Side-chain changes in a nanobody modelled against a mobile element protein

The target, a mobile element protein from Pseudomonadota or possibly one domain of it, has the sequence: MAETTLFVGIDVAKAKFDVALLTTEGKYHSKAFPNHPVGYRQFVAWLGRYEAREAHLCMEATGAYGRNLARYLSQQQLLVSVVNPAQIHAFGKTELTRAKTDKADARLIARYCRMHRPAAWVSPAEEIVALQALI

The starting binder, a nanobody of 120 residues, has the sequence: QVQLQESGGGLVQPGGSLRLSCAASGSIESLNGVGWYRQDPGKGRELVALIQKLGTIWYAGSVKGRFTISRDNAKNTVYLEMSSLKPEDTAVYYCNANLNISDDNYLTFWGQGTQVTVSS

Predicted starting complex, target first:
Amino acid sequence: MAETTLFVGIDVAKAKFDVALLTTEGKYHSKAFPNHPVGYRQFVAWLGRYEAREAHLCMEATGAYGRNLARYLSQQQLLVSVVNPAQIHAFGKTELTRAKTDKADARLIARYCRMHRPAAWVSPAEEIVALQALI
Amino acid sequence: QVQLQESGGGLVQPGGSLRLSCAASGSIESLNGVGWYRQDPGKGRELVALIQKLGTIWYAGSVKGRFTISRDNAKNTVYLEMSSLKPEDTAVYYCNANLNISDDNYLTFWGQGTQVTVSS
């Protein structure tokens, strides 16, 4: 069985996104990247350093700020979930091991992903690239 | 040019089996990752299975235990073996592949789709 045992939480903001890689030992590796294409490439390279390129990646639905990142990751055939913030907040309130907060962080999102293994995100189908037909 | 060709769809009774294929051809160096999606009439596409470059596999909960994804890198082909089919599996099935065209130039392609109908 080739299911992943690695989970990454992604906390997306306007100018940056913070990530937390949750290892099988329960430890975290954290880093922040600029929220634009250079940062997307840096993030994927960073995942490679931890042999985590095929981890389950998870972020909150934060409007426009996360959409380009989610699309980029999905196009790389990485497993990406985009989850309703209310579900992340509810999970945080019910966790037995830490105080609740009003604001999710990347570690909380990673734990949510491990516990719930949410459905994969599918980019809204922009039509198939008609650019190939415009020769 | 590069093409993805799906095949193997058809009409089958509940409980039956089908094997879908997605073959990449043309000027490509390798398959990176491949997902099988399905689209119900009137709904958006759902990812049902993913096989990634290093062999990591993911299945949607609705198909886990019934569908098996695999790849044959020598043939640049990915398969979806579907068993214990149910009427709710009726959909057009698409493969979406990330392909290394040359020198780590990765592009994503969709196949044209193959109809799977599960009905008595």

Both chains are numbered sequentially, without an antibody numbering scheme. All structures and binding effects described here are computed, and however plausible, none has been measured.

The site combines the target's N-terminus, a loop carrying E54, the end of a helix and the adjoining loop from Q75 to L79, and a stretch from A119 to V122. The binder's CDR2 lies against the N-terminus and E54, while CDR2 and CDR3 both hydrogen-bond to target Q77. In the framework, Y37 and L47 rest on target V122 and A120, and K64 forms a salt bridge with target E3. Each variant changes binder residues in the baseline, the best design up to that point.

The first variant, Q52R in CDR2, is predicted to bind far worse than the baseline. The glutamine lies against target E54 and hydrogen-bonds to the backbone of target Q77. Arginine might seem a natural partner for a glutamate, but no reliable complex emerges, perhaps because it is too long for this position.

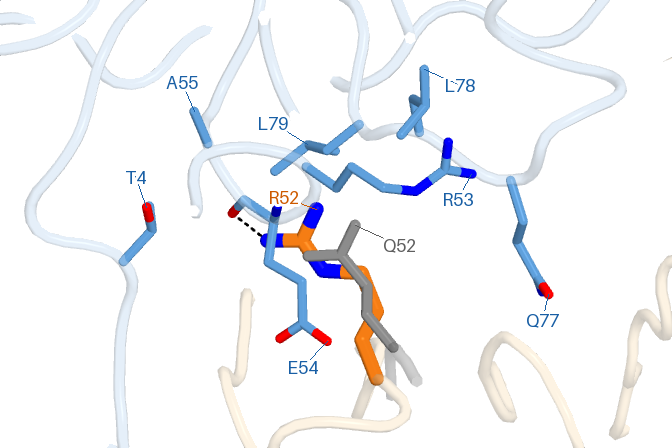
Q52R near target R53, E54 and Q77, with the old side chain gray, the new one orange and target residues blue. The close-ups each come from a single predicted structure, whose polar contacts are dashed; some don't hold up in repeat predictions, and the text doesn't count them.

N32A, in CDR1, seems not to matter for predicted binding, and the baseline stands. The asparagine only grazes target Q76 and the alanine makes no lasting contact, so there appears to be little to lose.

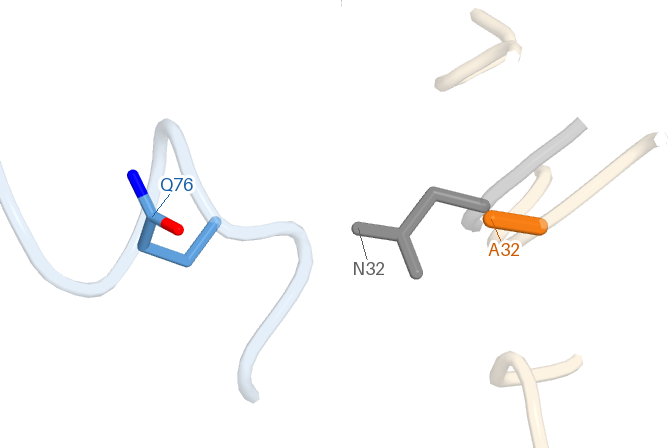
N32A beside target Q76.

With L54I in CDR2, predicted affinity falls sharply. The leucine rests on target E54 and hydrogen-bonds to it through its own backbone, whereas the isoleucine variant cannot be placed with confidence. Branching next to the backbone may disfavor the loop shape that this bond requires.

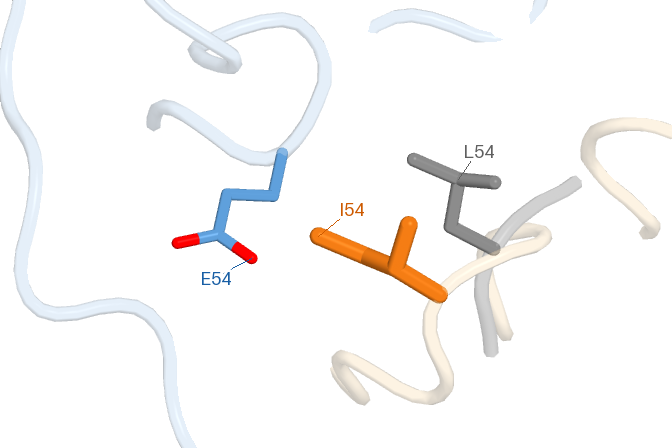
L54I beside target E54.

N98V with Y106F, both in CDR3, is predicted to bind better than the baseline. Valine gives up the asparagine's hydrogen bond to the backbone of target Q75, but lies against Q75 and Q77 and bonds to Q77 through its backbone. Phenylalanine settles on target Y72 and Q76, where the tyrosine had no stable contact. Binder N32, G33 and D103 also engage the target, while L50 loosens from target L79 and T108 loses its bond to target Q75. Nonpolar side chains may fit this helix end more closely, although neither change can be credited alone. Both enter the baseline.

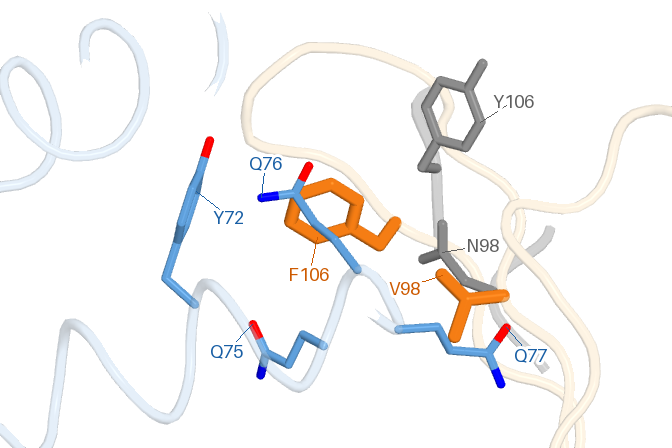
N98V and Y106F with target Y72, Q75, Q76 and Q77.

T108S, in CDR3, seems to help predicted binding and is carried forward. Neither residue keeps contact with the target, so direct contacts do not explain the gain. Binder V98 now also touches target Q76, which may reflect a small adjustment of the loop.

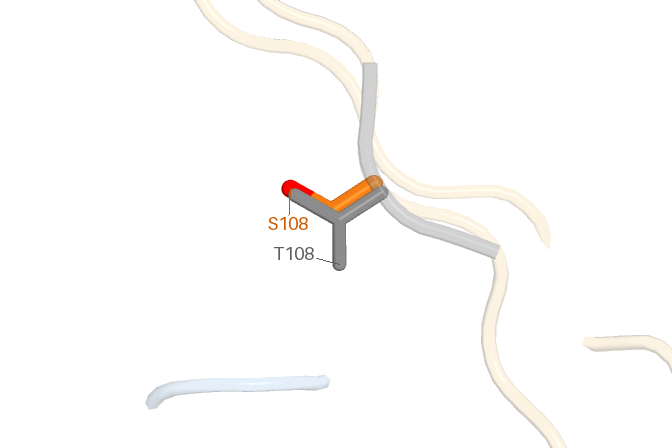
T108S, with no target residue close enough to be drawn.

When Q52R is made on this baseline, predicted affinity drops steeply. This time a complex is obtained, in which arginine retains the glutamine's contacts with target E54 and Q77 and adds a hydrogen bond to the backbone of target R53. Binder W110 reaches target V129, but F106 leaves target Y72. The longer side chain may shift the binder at the expense of CDR3, and it forms no salt bridge with target E54.

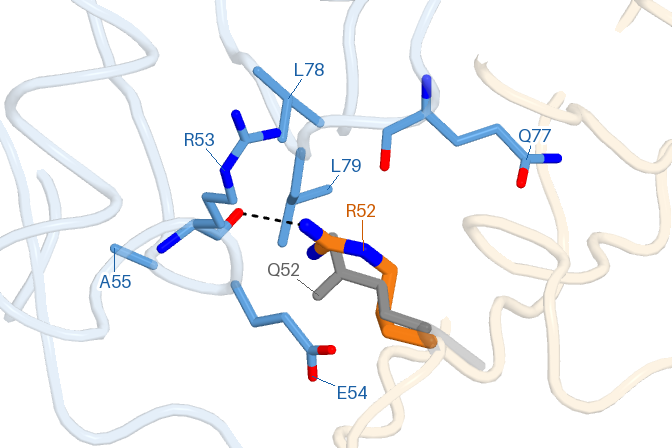
Q52R among target R53, E54, Q77 and L79.

W58V, in CDR2, is expected to bind worse than the baseline. Tryptophan spans target L79, A119 and A120, while valine reaches only L79. A short side chain presumably leaves too much of this nonpolar patch uncovered.

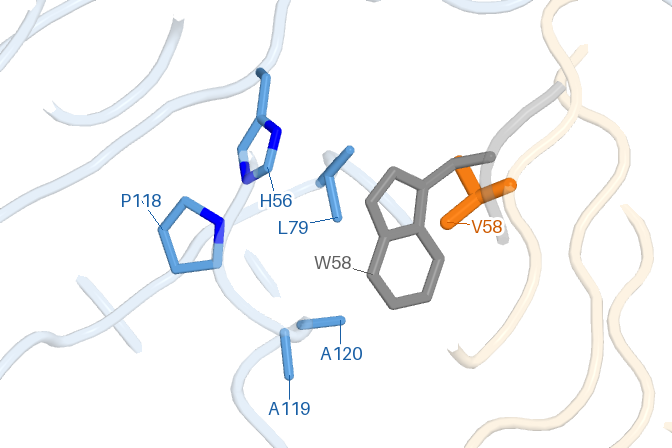
W58V facing target L79, A119 and A120.

I57L in CDR2 with V98T in CDR3 seems to make little difference to predicted binding and is not retained. Leucine preserves the backbone-to-backbone hydrogen bond with target A2 and adds contact with target M1. Threonine exchanges the valine's packing on target Q75 and Q76 for a bond to the Q75 backbone, while staying against Q77. Binder N32 moves its hydrogen bond from target Q76 to Q75. Both changes conserve size, and they may be individually neutral or may offset each other.

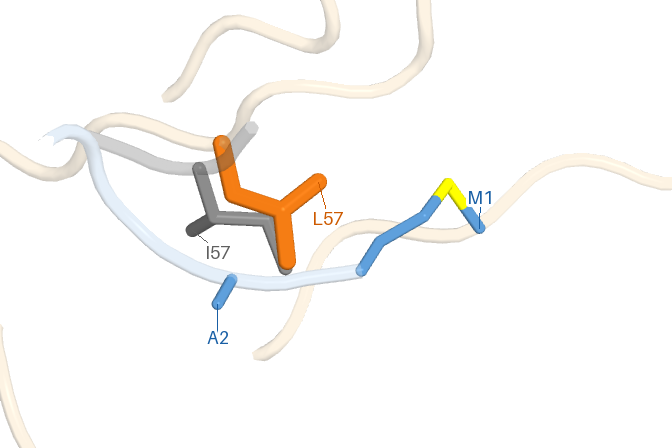
I57L beside target M1 and A2.

For G33D in CDR1 with F106H in CDR3, predicted affinity is far lower, and no dependable pose is found. The glycine sits at the edge of target Q77, where aspartate would introduce bulk and charge. Histidine would put a more polar ring where phenylalanine meets target Y72 and Q76. Either could be responsible.

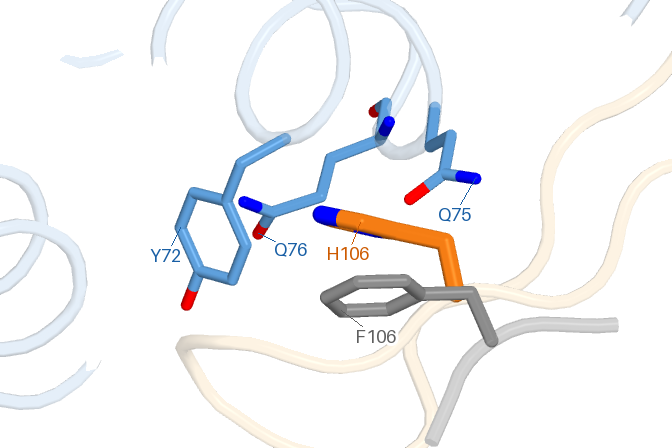
F106H near target Y72, Q75 and Q76, with the variant laid onto the earlier design's pose.

T56N in CDR2 with D103I in CDR3 is predicted to bind much worse than the baseline. Asparagine keeps the threonine's hydrogen bonds to target E54 but loses its contact with target T4. Isoleucine still lies against target R41, but the backbone bond from position 103 to target Y72 disappears, as does a negative charge near the arginine. The contributions of these losses cannot be separated.

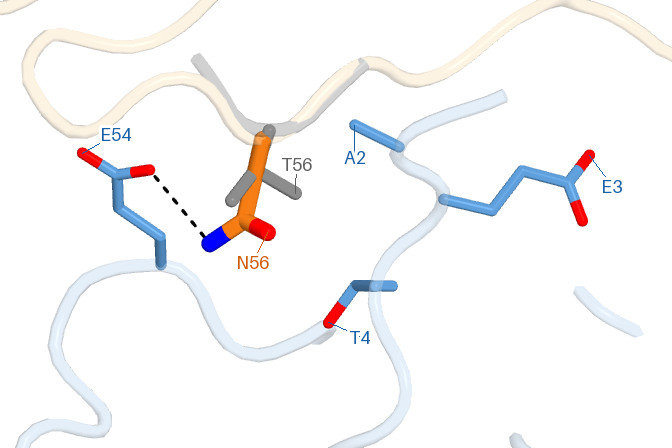
T56N with target A2, E3, T4 and E54.

L50I with I57T, both in CDR2, seems to hurt predicted binding badly. Isoleucine rests on target Q77, which the leucine only brushed along with L79, and threonine maintains the backbone pairing with target A2. These contacts do not account for so large a decline.

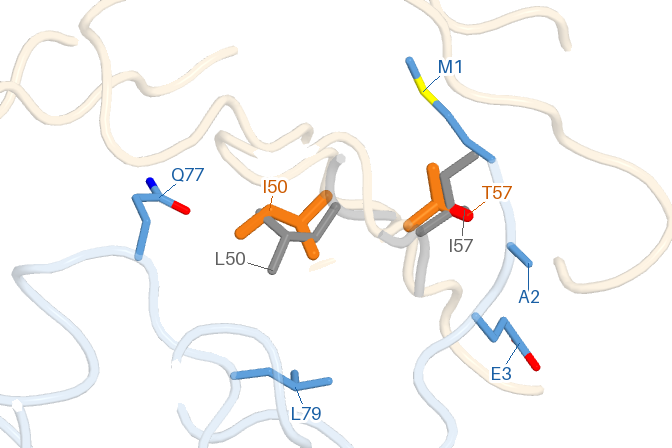
L50I and I57T with target M1, A2, Q77 and L79.

With I57T and D103W together, predicted affinity goes down. The binder adopts a different pose, in which position 57 abandons target A2 and bonds through its backbone to target Q77. Tryptophan leaves the aspartate's partners, target R41 and Y72, and lodges among target M59, A61, A64, G66, R67 and V82. Its extensive contacts thus belong to another, less favored arrangement.

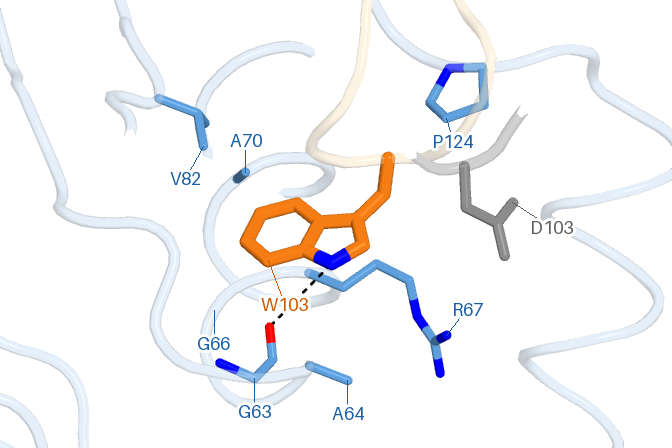
D103W near target A64, G66, R67 and V82, with the old binder laid onto the new pose.

T56Y in CDR2 with F106V in CDR3 is expected to bind far worse than the baseline, and its placement is uncertain. Tyrosine may be too large for the threonine's place between target T4 and E54, and valine too small to replace the ring against target Y72 and Q76. The pair does not show which matters more.

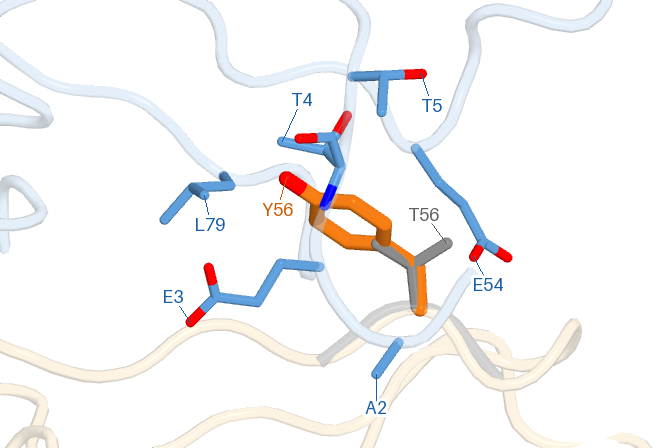
T56Y near target T4 and E54, with the variant laid onto the earlier design's pose.

W58Y seems to help predicted binding and joins the baseline. Tyrosine gives up the tryptophan's contact with target A119, but still covers L79 and A120 and adds a hydrogen bond to the A120 backbone. Taken with the valine result, this suggests that the patch suits an aromatic ring, particularly one with a polar tip able to reach the backbone.

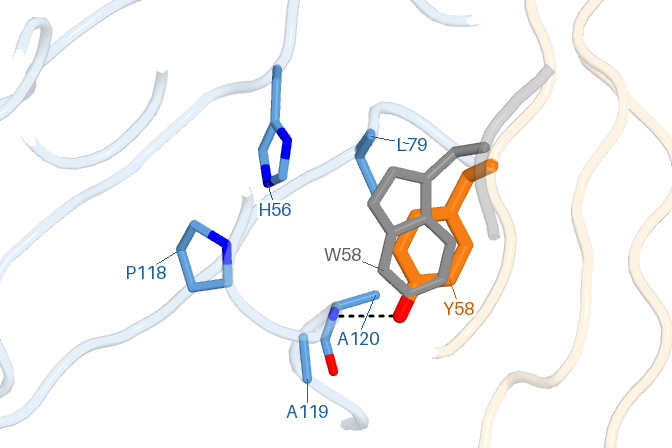
W58Y facing target L79, A119 and A120.

For G55M with Y58V, both in CDR2, predicted affinity falls a long way. Methionine, like the glycine, merely skirts target M1, A2 and E54. Valine keeps target L79 but loses both the packing and the hydrogen bond at A120, and binder F106 slips off target Y72. This agrees with the earlier valine at position 58, though replacing a flexible glycine may add its own cost.

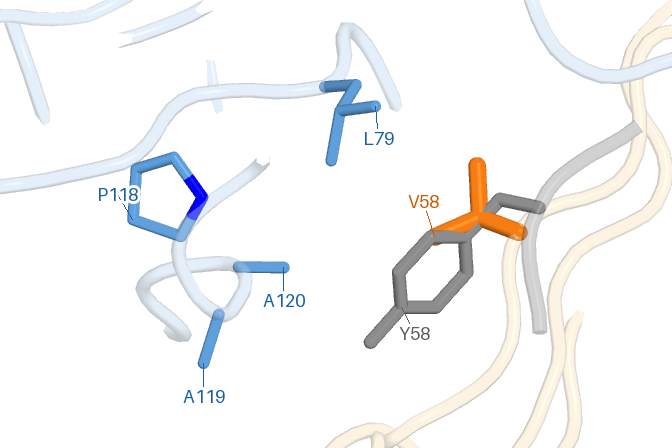
Y58V facing target L79, A119 and A120.

N96Y, in CDR3, is predicted to bind much worse than the baseline. The asparagine hydrogen-bonds to target Q77 through both side chain and backbone, and the tyrosine variant yields no trustworthy complex. A large ring probably cannot reproduce this compact polar pairing.

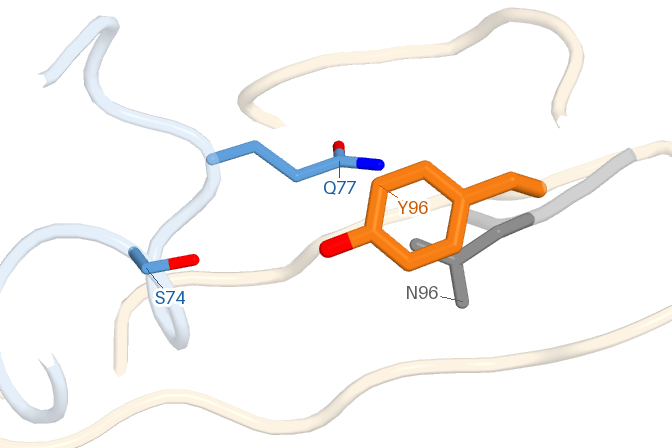
N96Y near target S74 and Q77, with the variant laid onto the earlier design's pose.

A97H, also in CDR3, seems to hurt predicted binding. Alanine lightly touches target Q77, and histidine has no persistent target contact. So small a loss explains little, although the added bulk might disturb neighboring binder residues N96 and V98.

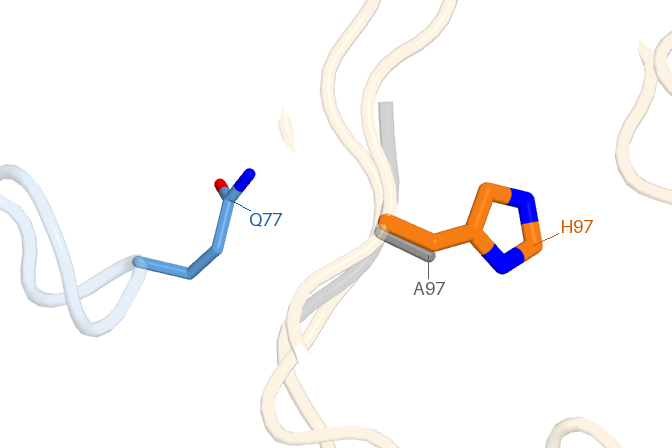
A97H beside target Q77.

The best design carries W58Y, N98V, Y106F and T108S. It is predicted to bind far better than the starting nanobody, with a confidently modelled interface, and its sequence is: QVQLQESGGGLVQPGGSLRLSCAASGSIESLNGVGWYRQDPGKGRELVALIQKLGTIYYAGSVKGRFTISRDNAKNTVYLEMSSLKPEDTAVYYCNAVLNISDDNFLSFWGQGTQVTVSS

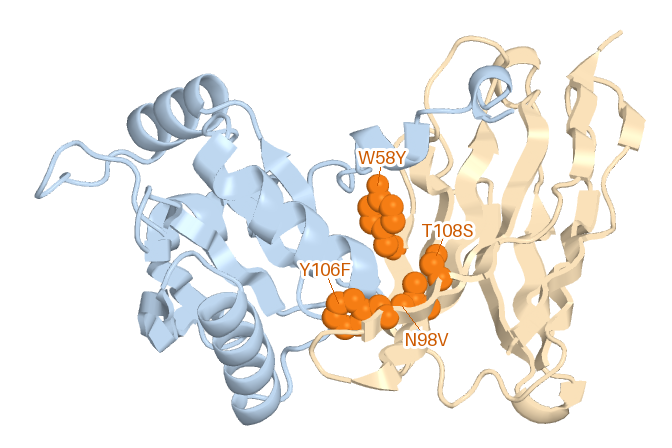
The final complex, with the target pale blue, the binder pale orange and side chains that differ from the start shown as orange spheres.

The predictions favor a binder that surrounds target E54 and Q77 with closely fitted hydrogen bonds. Binder positions 52 to 56 hold E54, with glutamine at 52, leucine at 54 and threonine at 56, while the backbone at 57 pairs with target A2. Binder Q52, N96 and the backbone of G33 hold Q77. Around this polar core, the preferred side chains are tyrosine at 58 for target L79 and A120, a small branched residue at 98, and phenylalanine at 106 for target Y72 and Q76. Binder D103 and D104 meet target R41, the latter through a salt bridge, and serine is favored at 108 despite lying off the interface.

The models disfavor arginine at 52, isoleucine at 54, valine at 58 and bulky rings at 96 or 97. Replacing binder G33, L50, G55, T56, D103 or F106, or putting threonine at 57, also calls for caution, although that evidence comes only from paired changes.